# Designing an antibody against a bacteriophage protein

The target is a bacteriophage protein from Pseudomonadota.

Target sequence: MKNVMVFFNRQQVVVVRVEDGTTTILREYPNGEETHLKIRYAGVHSLTGDHIEFCVAADREITSNEIVEAANKLLK

Starting antibody Fv, numbered sequentially along each chain: VH: EVQLVQSGAEVKKPGSSVKVSCKASGYTLTNYYLHWVRQAPGQGLEWIGEILPYAGHTNYNQKFKDRATLTVDKSTSTAYMELSSLRSEDTAVYYCARDADGTSPYQVLAIWGQGTLVTVSS VL: DIQMTQSPSSVSASVGDRVTITCKASQGIINYLAWYQQKPGKSPKLLIYAAHRRPSGVPSRFSDSGSGTDFTLTISSLQPEDFATYFCQQDGFLSSTFGGGTKVEIK

Predicted starting complex, target first:
């Protein structure tokens, strides 16, 4: 099982648990249109230079600041 | 042992369409995006788009979104790329490619088809 | 969309030389960069991906470095089979972008 931060439809980011072999996350827009969000590793560097990796799925490009902010809020 | 085998070279007139096939061998298509990439003679690689085989979901390079159509025939494990309104600058080798391992979030292009030369000439 | 600017466009080198190829992204990349080798008439071949990971059979003389916007591929001691064109790739959430390529030629 792995935790994935999901950025979808400009909504508040959520964490979803999926099996390790999962490559996409299905989401549906309010109008009924479906999308298959790709799960990616996203590597960021902490202030101490440590490399921290997150699983992310998004319907737009996401900045490293957005990743860190979401991680701080959701994963504590 | 996993291979992507593409259809043969094609010669087309401007204004026509081409449909290139990419057949998975050694397994059935997985729930991984299959990518299409082209290379004009003497030029670099240009990403056309991708398709998720079983869902049919696609993402396109904006340059091609109005002319390219990606599809999959699940029963034959064959993907297709159709490019319409062909012009001379569409002359290129067209590749399909995918990730070798369905369990990794890296999704890099580890398996490539052999390429299909499409020549567009008047 | 993220643009990948690859340099140099070509380099002339001798067997045994150290060769360095760079890719610069138009904005910071949170995904890992991939590097490909292509010989004339052949499909591209994956060399390095995701923080120095190499597919089985790729020699250790190939290494990468960088983060954020600036990335390099280094061939520590060029071999005869390394004369080829090299491409970087960034694969985002909705699109993918290749660098323009670097042709490594025999001097």
């Amino acid at each position: 099982m792995k935790n994935v931060m999901v950025f979808f439809n400009r909504q508040q980011v959520v964490v979803v648990r999926v099996e390790d072999g999962t490559t996409t996350i299905l989401r549906e827009y309010p109008n009924g249109e479906e999308t298959h969000l790709k799960i990616r590793y996203a590597g960021v560097h902490s202030l101490t230079g440590d490399h921290i990796e997150f699983c992310v799925a998004a319907d737009r490009e996401i900045t490293s600041n957005e990743i860190v902010e979401a991680a701080n809020k959701l994963l504590k | 042992e996993v291979q992507l085998v593409q259809s043969g070279a094609e010669v087309k007139k401007p204004g026509s369409s081409v449909k290139v096939s990419c057949k998975a061998s050694g397994y059935t298509l997985t729930n991984y995006y299959l990518h299409w990439v082209r290379q004009a003679p003497g030029q670099g690689l240009e990403w056309i788009g991708e398709i998720l085989p079983y869902a049919g979901h696609t993402n396109y390079n904006q340059k091609f979104k109005d002319r390219a159509t990606l599809t999959v025939d699940k029963s034959t494990s064959t993907a297709y790329m159709e490019l319409s309104s062909l012009r001379s600058e569409d002359t290129a080798v067209y590749y399909c490619a995918r990730d070798a391992d369905g369990t990794s979030p890296y999704q890099v292009l580890a398996i490539w088809g052999q390429g299909t030369l499409v020549t567009v000439s008047s | 969309d993220i643009q990948m600017t690859q340099s140099p466009s070509s380099v002339s080198a001798s067997v045994g030389d150290r060769v360095t190829i760079t890719c610069k992204a138009s904005q910071g990349i949170i995904n890992y960069l991939a590097w490909y080798q292509q010989k004339p008439g052949k499909s591209p071949k994956l060399l390095i991906y995701a923080a120095h990971r190499r597919p089985s059979g790729v020699p250790s003389r190939f290494s990468d470095s960088g983060s954020g916007t600036d990335f390099t591929l280094t061939i520590s001691s060029l071999q005869p089979e390394d004369f080829a064109t090299y491409f970087c790739q960034q694969d985002g959430f909705l699109s993918s972008t290749f660098g323009g390529g670097t042709k490594v030629e025999i001097k």

Every structure and binding change described here is a computational prediction, not a measurement.

## The strand from target His36 to Gly43

The first mutant combines heavy-chain Tyr33Phe and Tyr106His with light-chain Asn31Ser, and predicted binding is weaker. Phe33 still lies against target Lys38, but without a hydroxyl it loses the hydrogen bond to the backbone of target His36. The other two positions keep their contacts, so that bond is a plausible culprit. The starting design remains the running best.

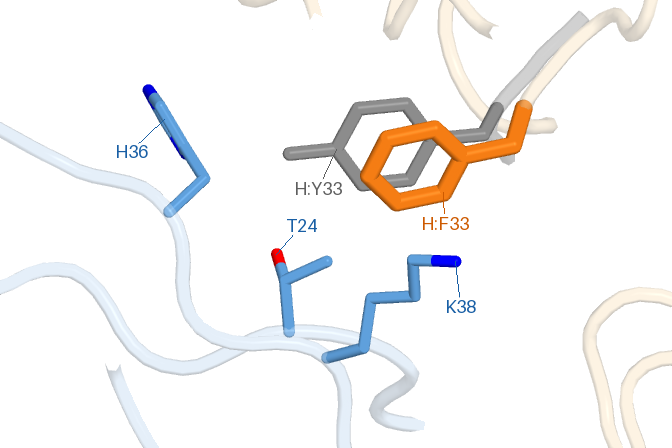
Heavy-chain Tyr33Phe near target His36 and Lys38, with the old side chain in gray, the new one in orange and target residues in blue. Each close-up shows one of several predicted models, with close polar atoms joined by dashes; the text goes by what most predictions agree on, which may be fewer bonds.

Heavy-chain Pro105Gly with light-chain Tyr32Asn is predicted to be beneficial. Pro105 rested on target Ile39, Arg40 and Tyr41, whereas glycine, which has the backbone NH that proline lacks, makes a backbone-to-backbone hydrogen bond with Tyr41. Asn32 trades the tyrosine's contacts with target His51 and Glu53 for hydrogen bonds to the backbone of target Tyr41 and Gly43. The antibody shifts, and a better grip on the strand's backbone may explain the gain. Both mutations carry forward.

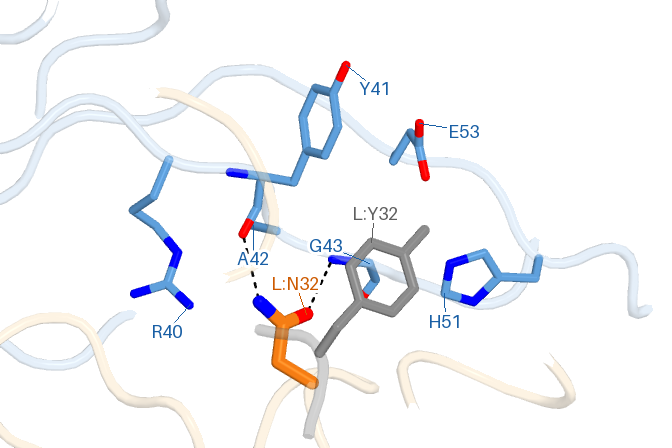
Light-chain Tyr32Asn beside target Tyr41, Gly43, His51 and Glu53.

With heavy-chain His57Tyr and light-chain Asn31Lys and Gly92Ser, the antibody is far less likely to bind, by the model. In the running best, His57 touches target Thr24 and His36, Asn31 hydrogen-bonds to target Gly43 and His45, and the Gly92 backbone bonds to target Arg40. Each replacement is larger and could crowd its site, but the mutant cannot be placed reliably, so the cause stays open.

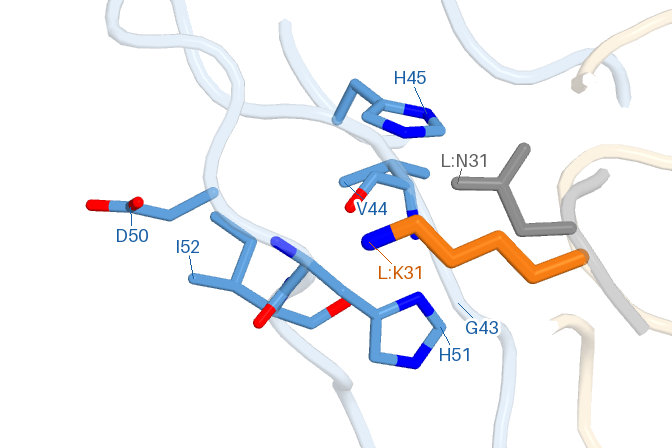
Light-chain Asn31Lys, overlaid on the running best's pose, near target Gly43, Val44, His45 and His51.

Heavy-chain Thr30Asn, Thr103Ser and Gln107His together strengthen predicted binding. Gln107 touched only target Lys38, while histidine also lies against target Arg40 and hydrogen-bonds to the backbone of target Ile39, plausibly adding another anchor on the strand. Position 103 moves from target Thr23 to Gly21 and gains a backbone hydrogen bond to target Lys2. Position 30 has no lasting contact either way. All three join the running best.

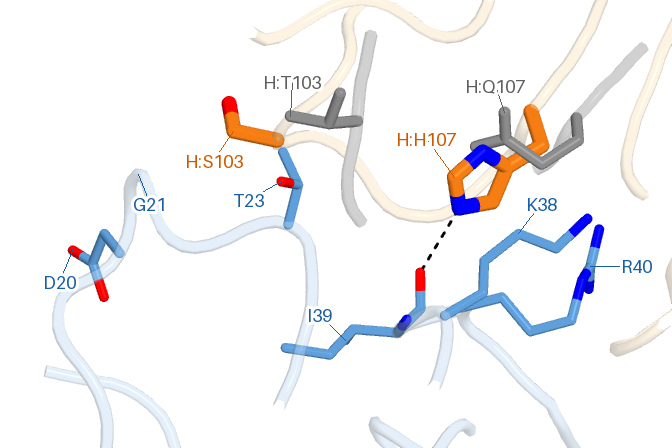
Heavy-chain Gln107His and Thr103Ser with target Gly21, Thr23, Lys38, Ile39 and Arg40.

## Around target Gly21, His36 and Glu61

Pairing heavy-chain Ser103Gln with light-chain Phe93Tyr makes predicted binding much weaker. Gln103 stays against target Gly21 but loses the bond to target Lys2. Phe93 sits among target Arg40, Val56, Ala57, Ala58, Glu61 and Ile62, and tyrosine gives up Val56 and Ala57 while reaching Arg60. A hydroxyl may suit this partly hydrophobic pocket poorly, though either mutation could be responsible.

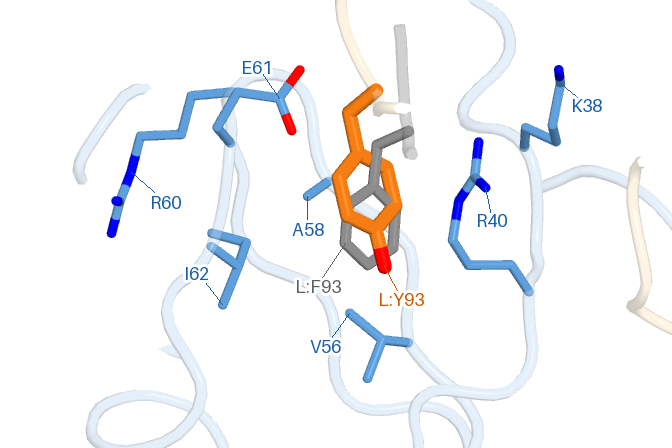
Light-chain Phe93Tyr among target Arg40, Val56, Ala58, Arg60 and Ile62.

Heavy-chain Ser103Arg plus light-chain Ser95Tyr is predicted to be deleterious. Arginine touches target Thr23 as well as Gly21, but the bond to target Lys2 again disappears. Tyr95 keeps serine's backbone hydrogen bond to target Glu61, and its ring finds no new partner. The extra bulk seems to buy little, and both serines stay.

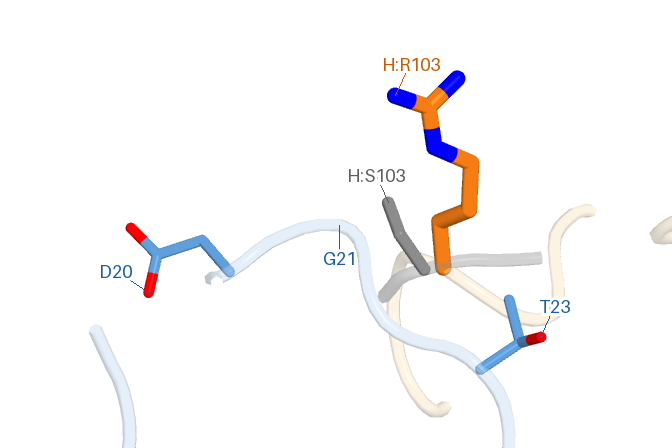
Heavy-chain Ser103Arg next to target Asp20, Gly21 and Thr23.

Heavy-chain Ala55Pro and Ala100Leu yield a mutant that the model finds more likely to bind. Proline rests on target His36 as alanine did, and position 100 has no persistent target contact, so local contacts do not explain the gain. Proline may stiffen its loop, or leucine may improve packing within the antibody. Elsewhere, light-chain Ile29 gains a backbone hydrogen bond to target Ser64, while light-chain Asp91 loses its salt bridge to target Lys38. This mutant becomes the running best.

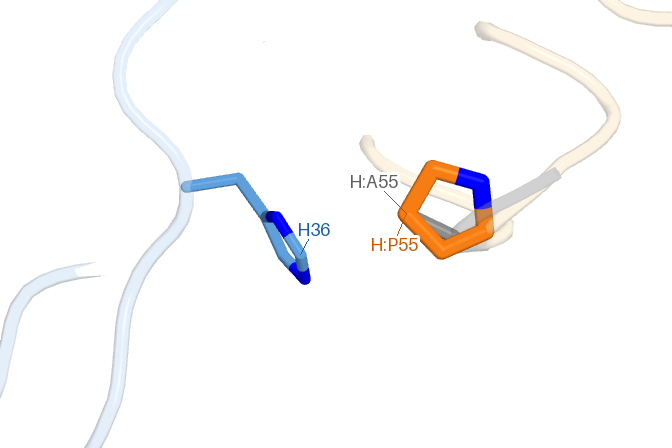
Heavy-chain Ala55Pro beside target His36.

Combining heavy-chain Ser103Asp and His107Glu with light-chain Leu94Phe sharply weakens predicted binding. Asp103 leaves target Gly21. Glu107 forms a salt bridge with target Lys38 but gives up histidine's contacts with target Ile39 and Arg40. Phe94 keeps leucine's contacts and adds target Ala58. An acid beside a lysine looks attractive, yet here the new contacts apparently cannot replace what is lost.

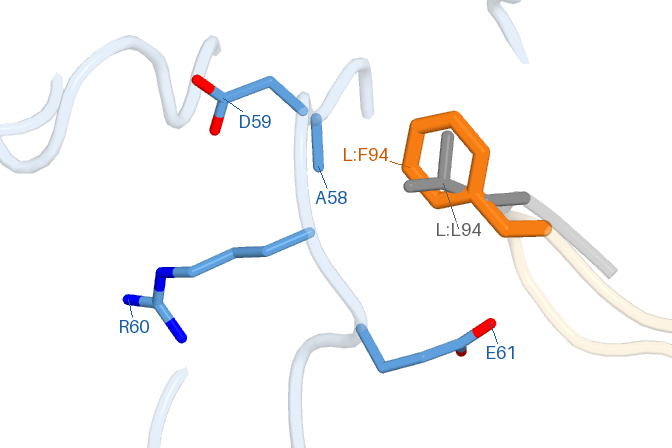
Light-chain Leu94Phe along target Ala58, Asp59, Arg60 and Glu61.

Heavy-chain Tyr33Asp and Pro55Gly, together with light-chain Ile29Tyr, are predicted to be strongly deleterious. Asp33 adds a salt bridge to target Lys38, but Gly55 has no side chain to rest on target His36. Tyr29 lies against target Glu61 and Thr63, and its backbone no longer bonds to target Ser64. Once more, a new charge pair does not rescue the combination.

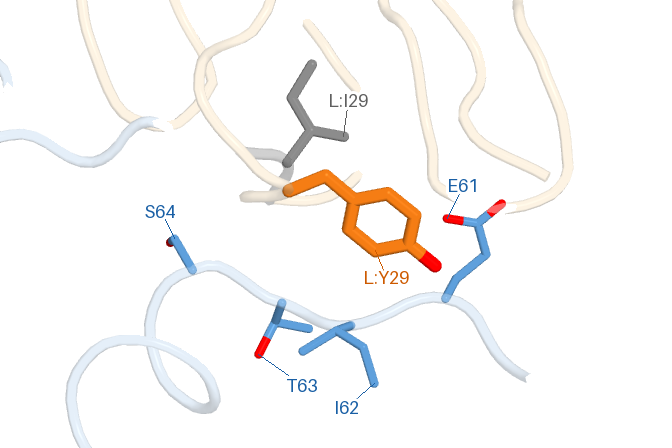
Light-chain Ile29Tyr near target Glu61, Ile62, Thr63 and Ser64.

## The surface around target Ala42, His45 and Glu53

Light-chain Gly28Gln and Asn31Ser are predicted to be neutral as a pair. Gln28 only grazes target Thr63, Ser64 and Asn65. Ser31 keeps the hydrogen bonds to target Gly43 and His45 while dropping asparagine's contacts with target Val44 and His51, which suggests that those are dispensable. With no clear gain, the running best is unchanged.

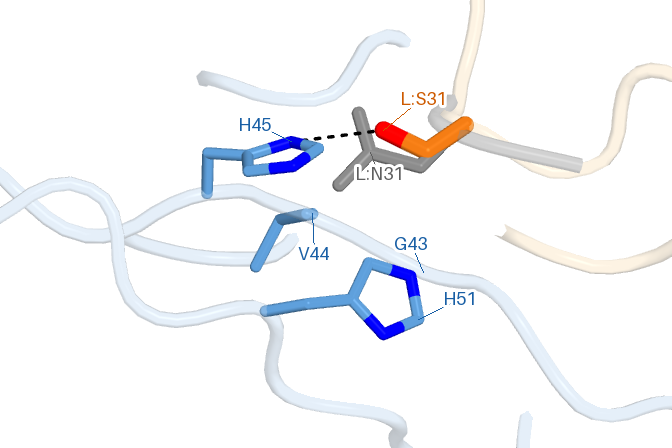
Light-chain Asn31Ser with target Gly43, Val44, His45 and His51.

When heavy-chain Tyr106Leu accompanies light-chain Ser95Val, predicted binding is weaker. Tyr106 lies against target Tyr41 and Glu53 and hydrogen-bonds to the latter. Leucine, shorter and nonpolar, keeps only the Tyr41 contact. Since Val95 gains a backbone hydrogen bond to target Glu61, the missing tyrosine is the likelier cause.

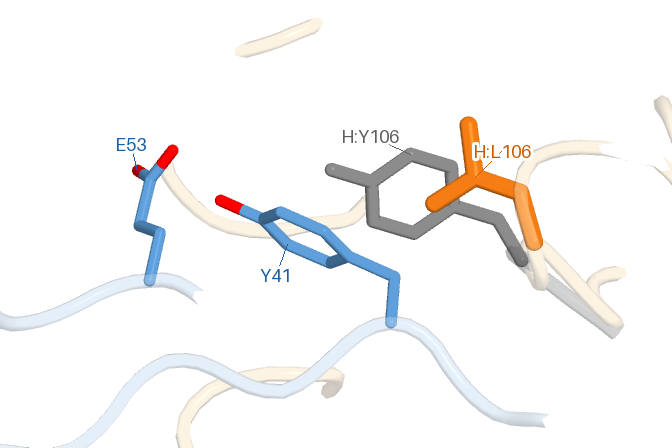
Heavy-chain Tyr106Leu beside target Tyr41 and Glu53.

The mutant carrying heavy-chain Ser104Leu and light-chain Ile30Phe is less likely to bind, by the model. Position 104 merely brushes target Tyr41 in either form. Phe30 extends beyond target Ala42, isoleucine's partner, to Val44, Thr63, Ser64 and Ile67. However, its light-chain neighbors Ile29 and Asn31 lose hydrogen bonds to target Ser64 and Val44, so the ring may win its packing by displacing the loop.

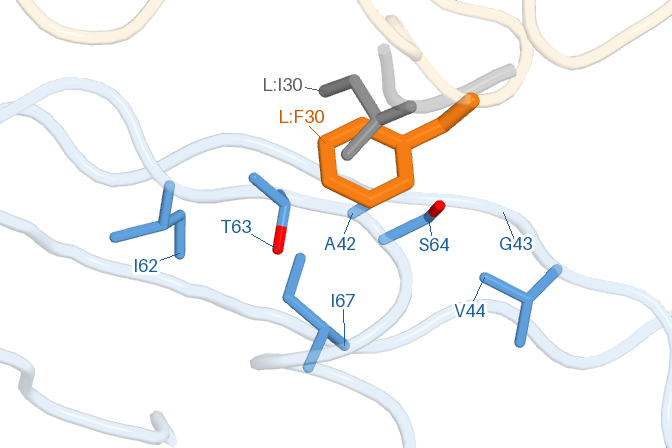
Light-chain Ile30Phe among target Ala42, Val44, Thr63, Ser64 and Ile67.

## Where both CDR3 loops meet target Arg40

Heavy-chain Leu52Thr and His107Ala with light-chain Arg53Ile give far weaker predicted binding. Alanine hardly reaches target Lys38 and Arg40 and cannot make histidine's hydrogen bond to target Ile39. Ile53 loses the salt bridge to target Glu53, and Thr52 loses a marginal contact with target Thr23 and Thr24. Either polar loss could be costly.

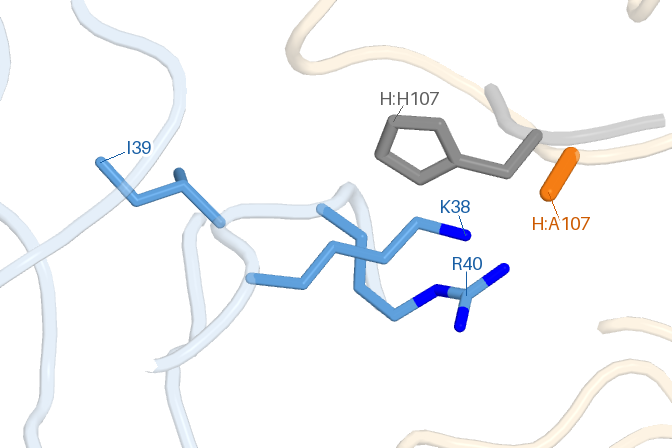
Heavy-chain His107Ala facing target Lys38, Ile39 and Arg40.

Heavy-chain Gly105Ser and light-chain Gly92Glu make the antibody much less likely to bind, by the model. Both positions keep their backbone hydrogen bonds, to target Tyr41 and Arg40 respectively, and serine adds packing against Tyr41. Glu92, though, sits against target Glu61, where the two negative charges probably repel.

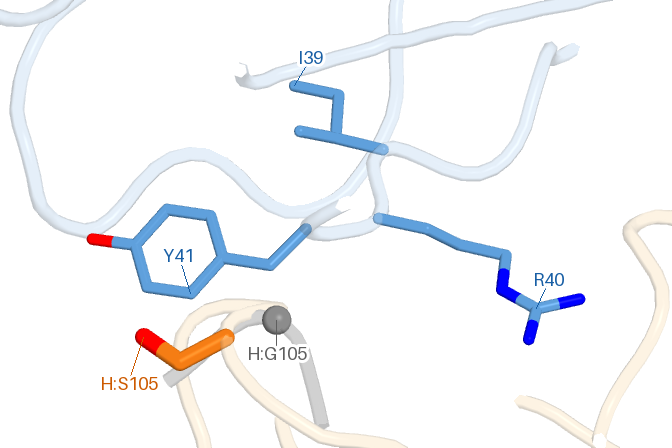
Heavy-chain Gly105Ser alongside target Ile39, Arg40 and Tyr41.

Heavy-chain Asn31Thr with light-chain Gly28His and Gly92Gln is predicted to be highly deleterious. Thr31 loosens its contact with target Thr23, His28 finds no stable partner, and Gln92 keeps the backbone bond to target Arg40. Light-chain Asn31 also loses its bond to target Val44. These modest changes do not explain so large a drop, but glutamine is uncharged, so any problem at position 92 would go beyond repulsion.

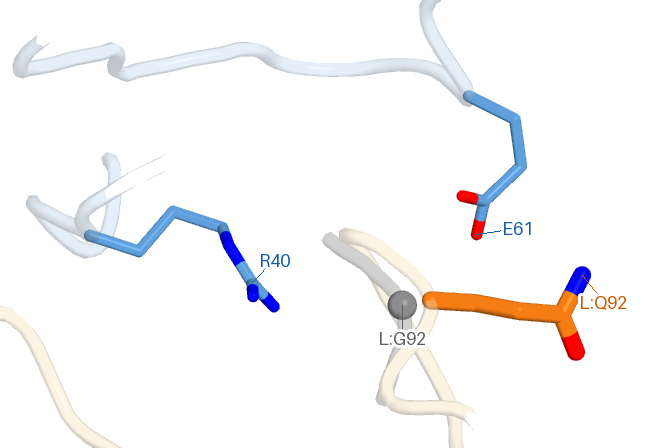
Light-chain Gly92Gln near target Arg40 and Glu61.

With heavy-chain Gly105Glu and light-chain Gly92Tyr, predicted binding falls steeply. The model finds no dependable arrangement for the complex, so the new contacts are unknown. In the running best, both glycines bring their backbones right up to the target strand, and large side chains may obstruct that approach or alter the loops' shapes.

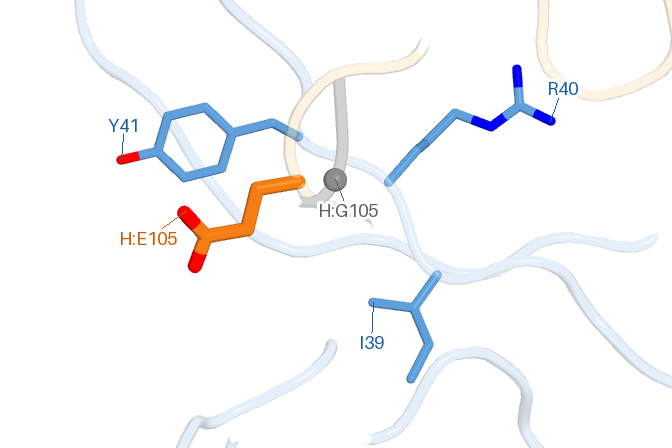
Heavy-chain Gly105Glu with target Ile39, Arg40 and Tyr41.

Heavy-chain His107Gln, a return to the starting residue, comes with light-chain Ala50Val, and predicted binding is much weaker. Glutamine hydrogen-bonds to target Lys38 but loses histidine's contacts with target Ile39 and Arg40. Position 50 only skims the target, near His51, before and after. Though not isolated here, the histidine again looks important.

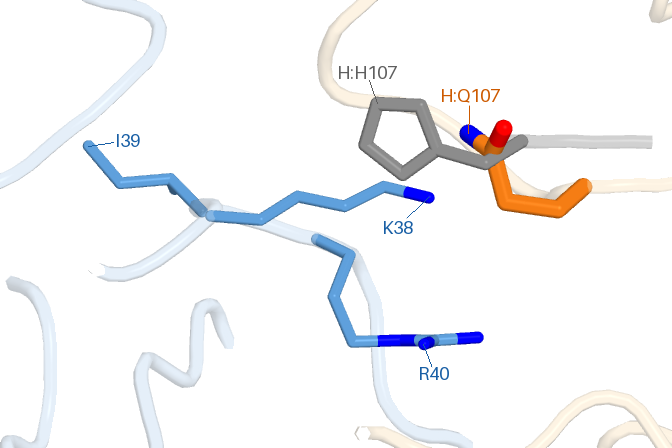
Heavy-chain His107Gln next to target Lys38, Ile39 and Arg40.

## The interface as a whole

The best design overall carries heavy-chain Thr30Asn, Ala55Pro, Ala100Leu, Thr103Ser, Pro105Gly and Gln107His, plus light-chain Tyr32Asn. Its predicted binding is far stronger than the starting antibody's, and its interface is modelled with confidence.

Its sequence: VH: EVQLVQSGAEVKKPGSSVKVSCKASGYTLNNYYLHWVRQAPGQGLEWIGEILPYPGHTNYNQKFKDRATLTVDKSTSTAYMELSSLRSEDTAVYYCARDLDGSSGYHVLAIWGQGTLVTVSS VL: DIQMTQSPSSVSASVGDRVTITCKASQGIINNLAWYQQKPGKSPKLLIYAAHRRPSGVPSRFSDSGSGTDFTLTISSLQPEDFATYFCQQDGFLSSTFGGGTKVEIK

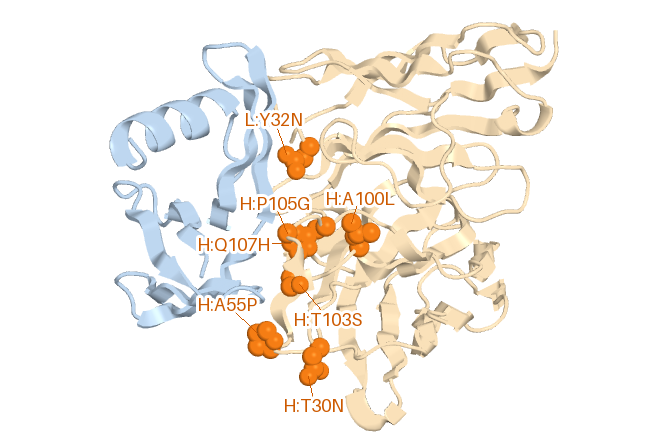
The whole complex, with the target in pale blue, the antibody in pale orange and side chains that differ from the start as orange spheres.

Above all, the predictions favor hydrogen bonds to the target's backbone from Ile39 to Gly43, supplied by heavy-chain Gly105 and His107 and light-chain Asn31 and Asn32. Because mutations came in groups, each individual preference is an inference. Glycine is favored at heavy-chain 105 and light-chain 92, histidine at heavy-chain 107, and a small polar residue at heavy-chain 103 and light-chain 31 and 32.

Around that core, the model prefers phenylalanine at light-chain 93 for the pocket by target Val56 and Ile62. It favors tyrosine at heavy-chain 106 and arginine at light-chain 53 to engage target Glu53, with heavy-chain Tyr33 and Pro55 resting on target Lys38 and His36.

The predictions argue against adding side chains to either glycine, placing an acid beside target Glu61, or enlarging heavy-chain 103. They also disfavor extra aromatic packing or another salt bridge to target Lys38 when existing hydrogen bonds are lost along the way.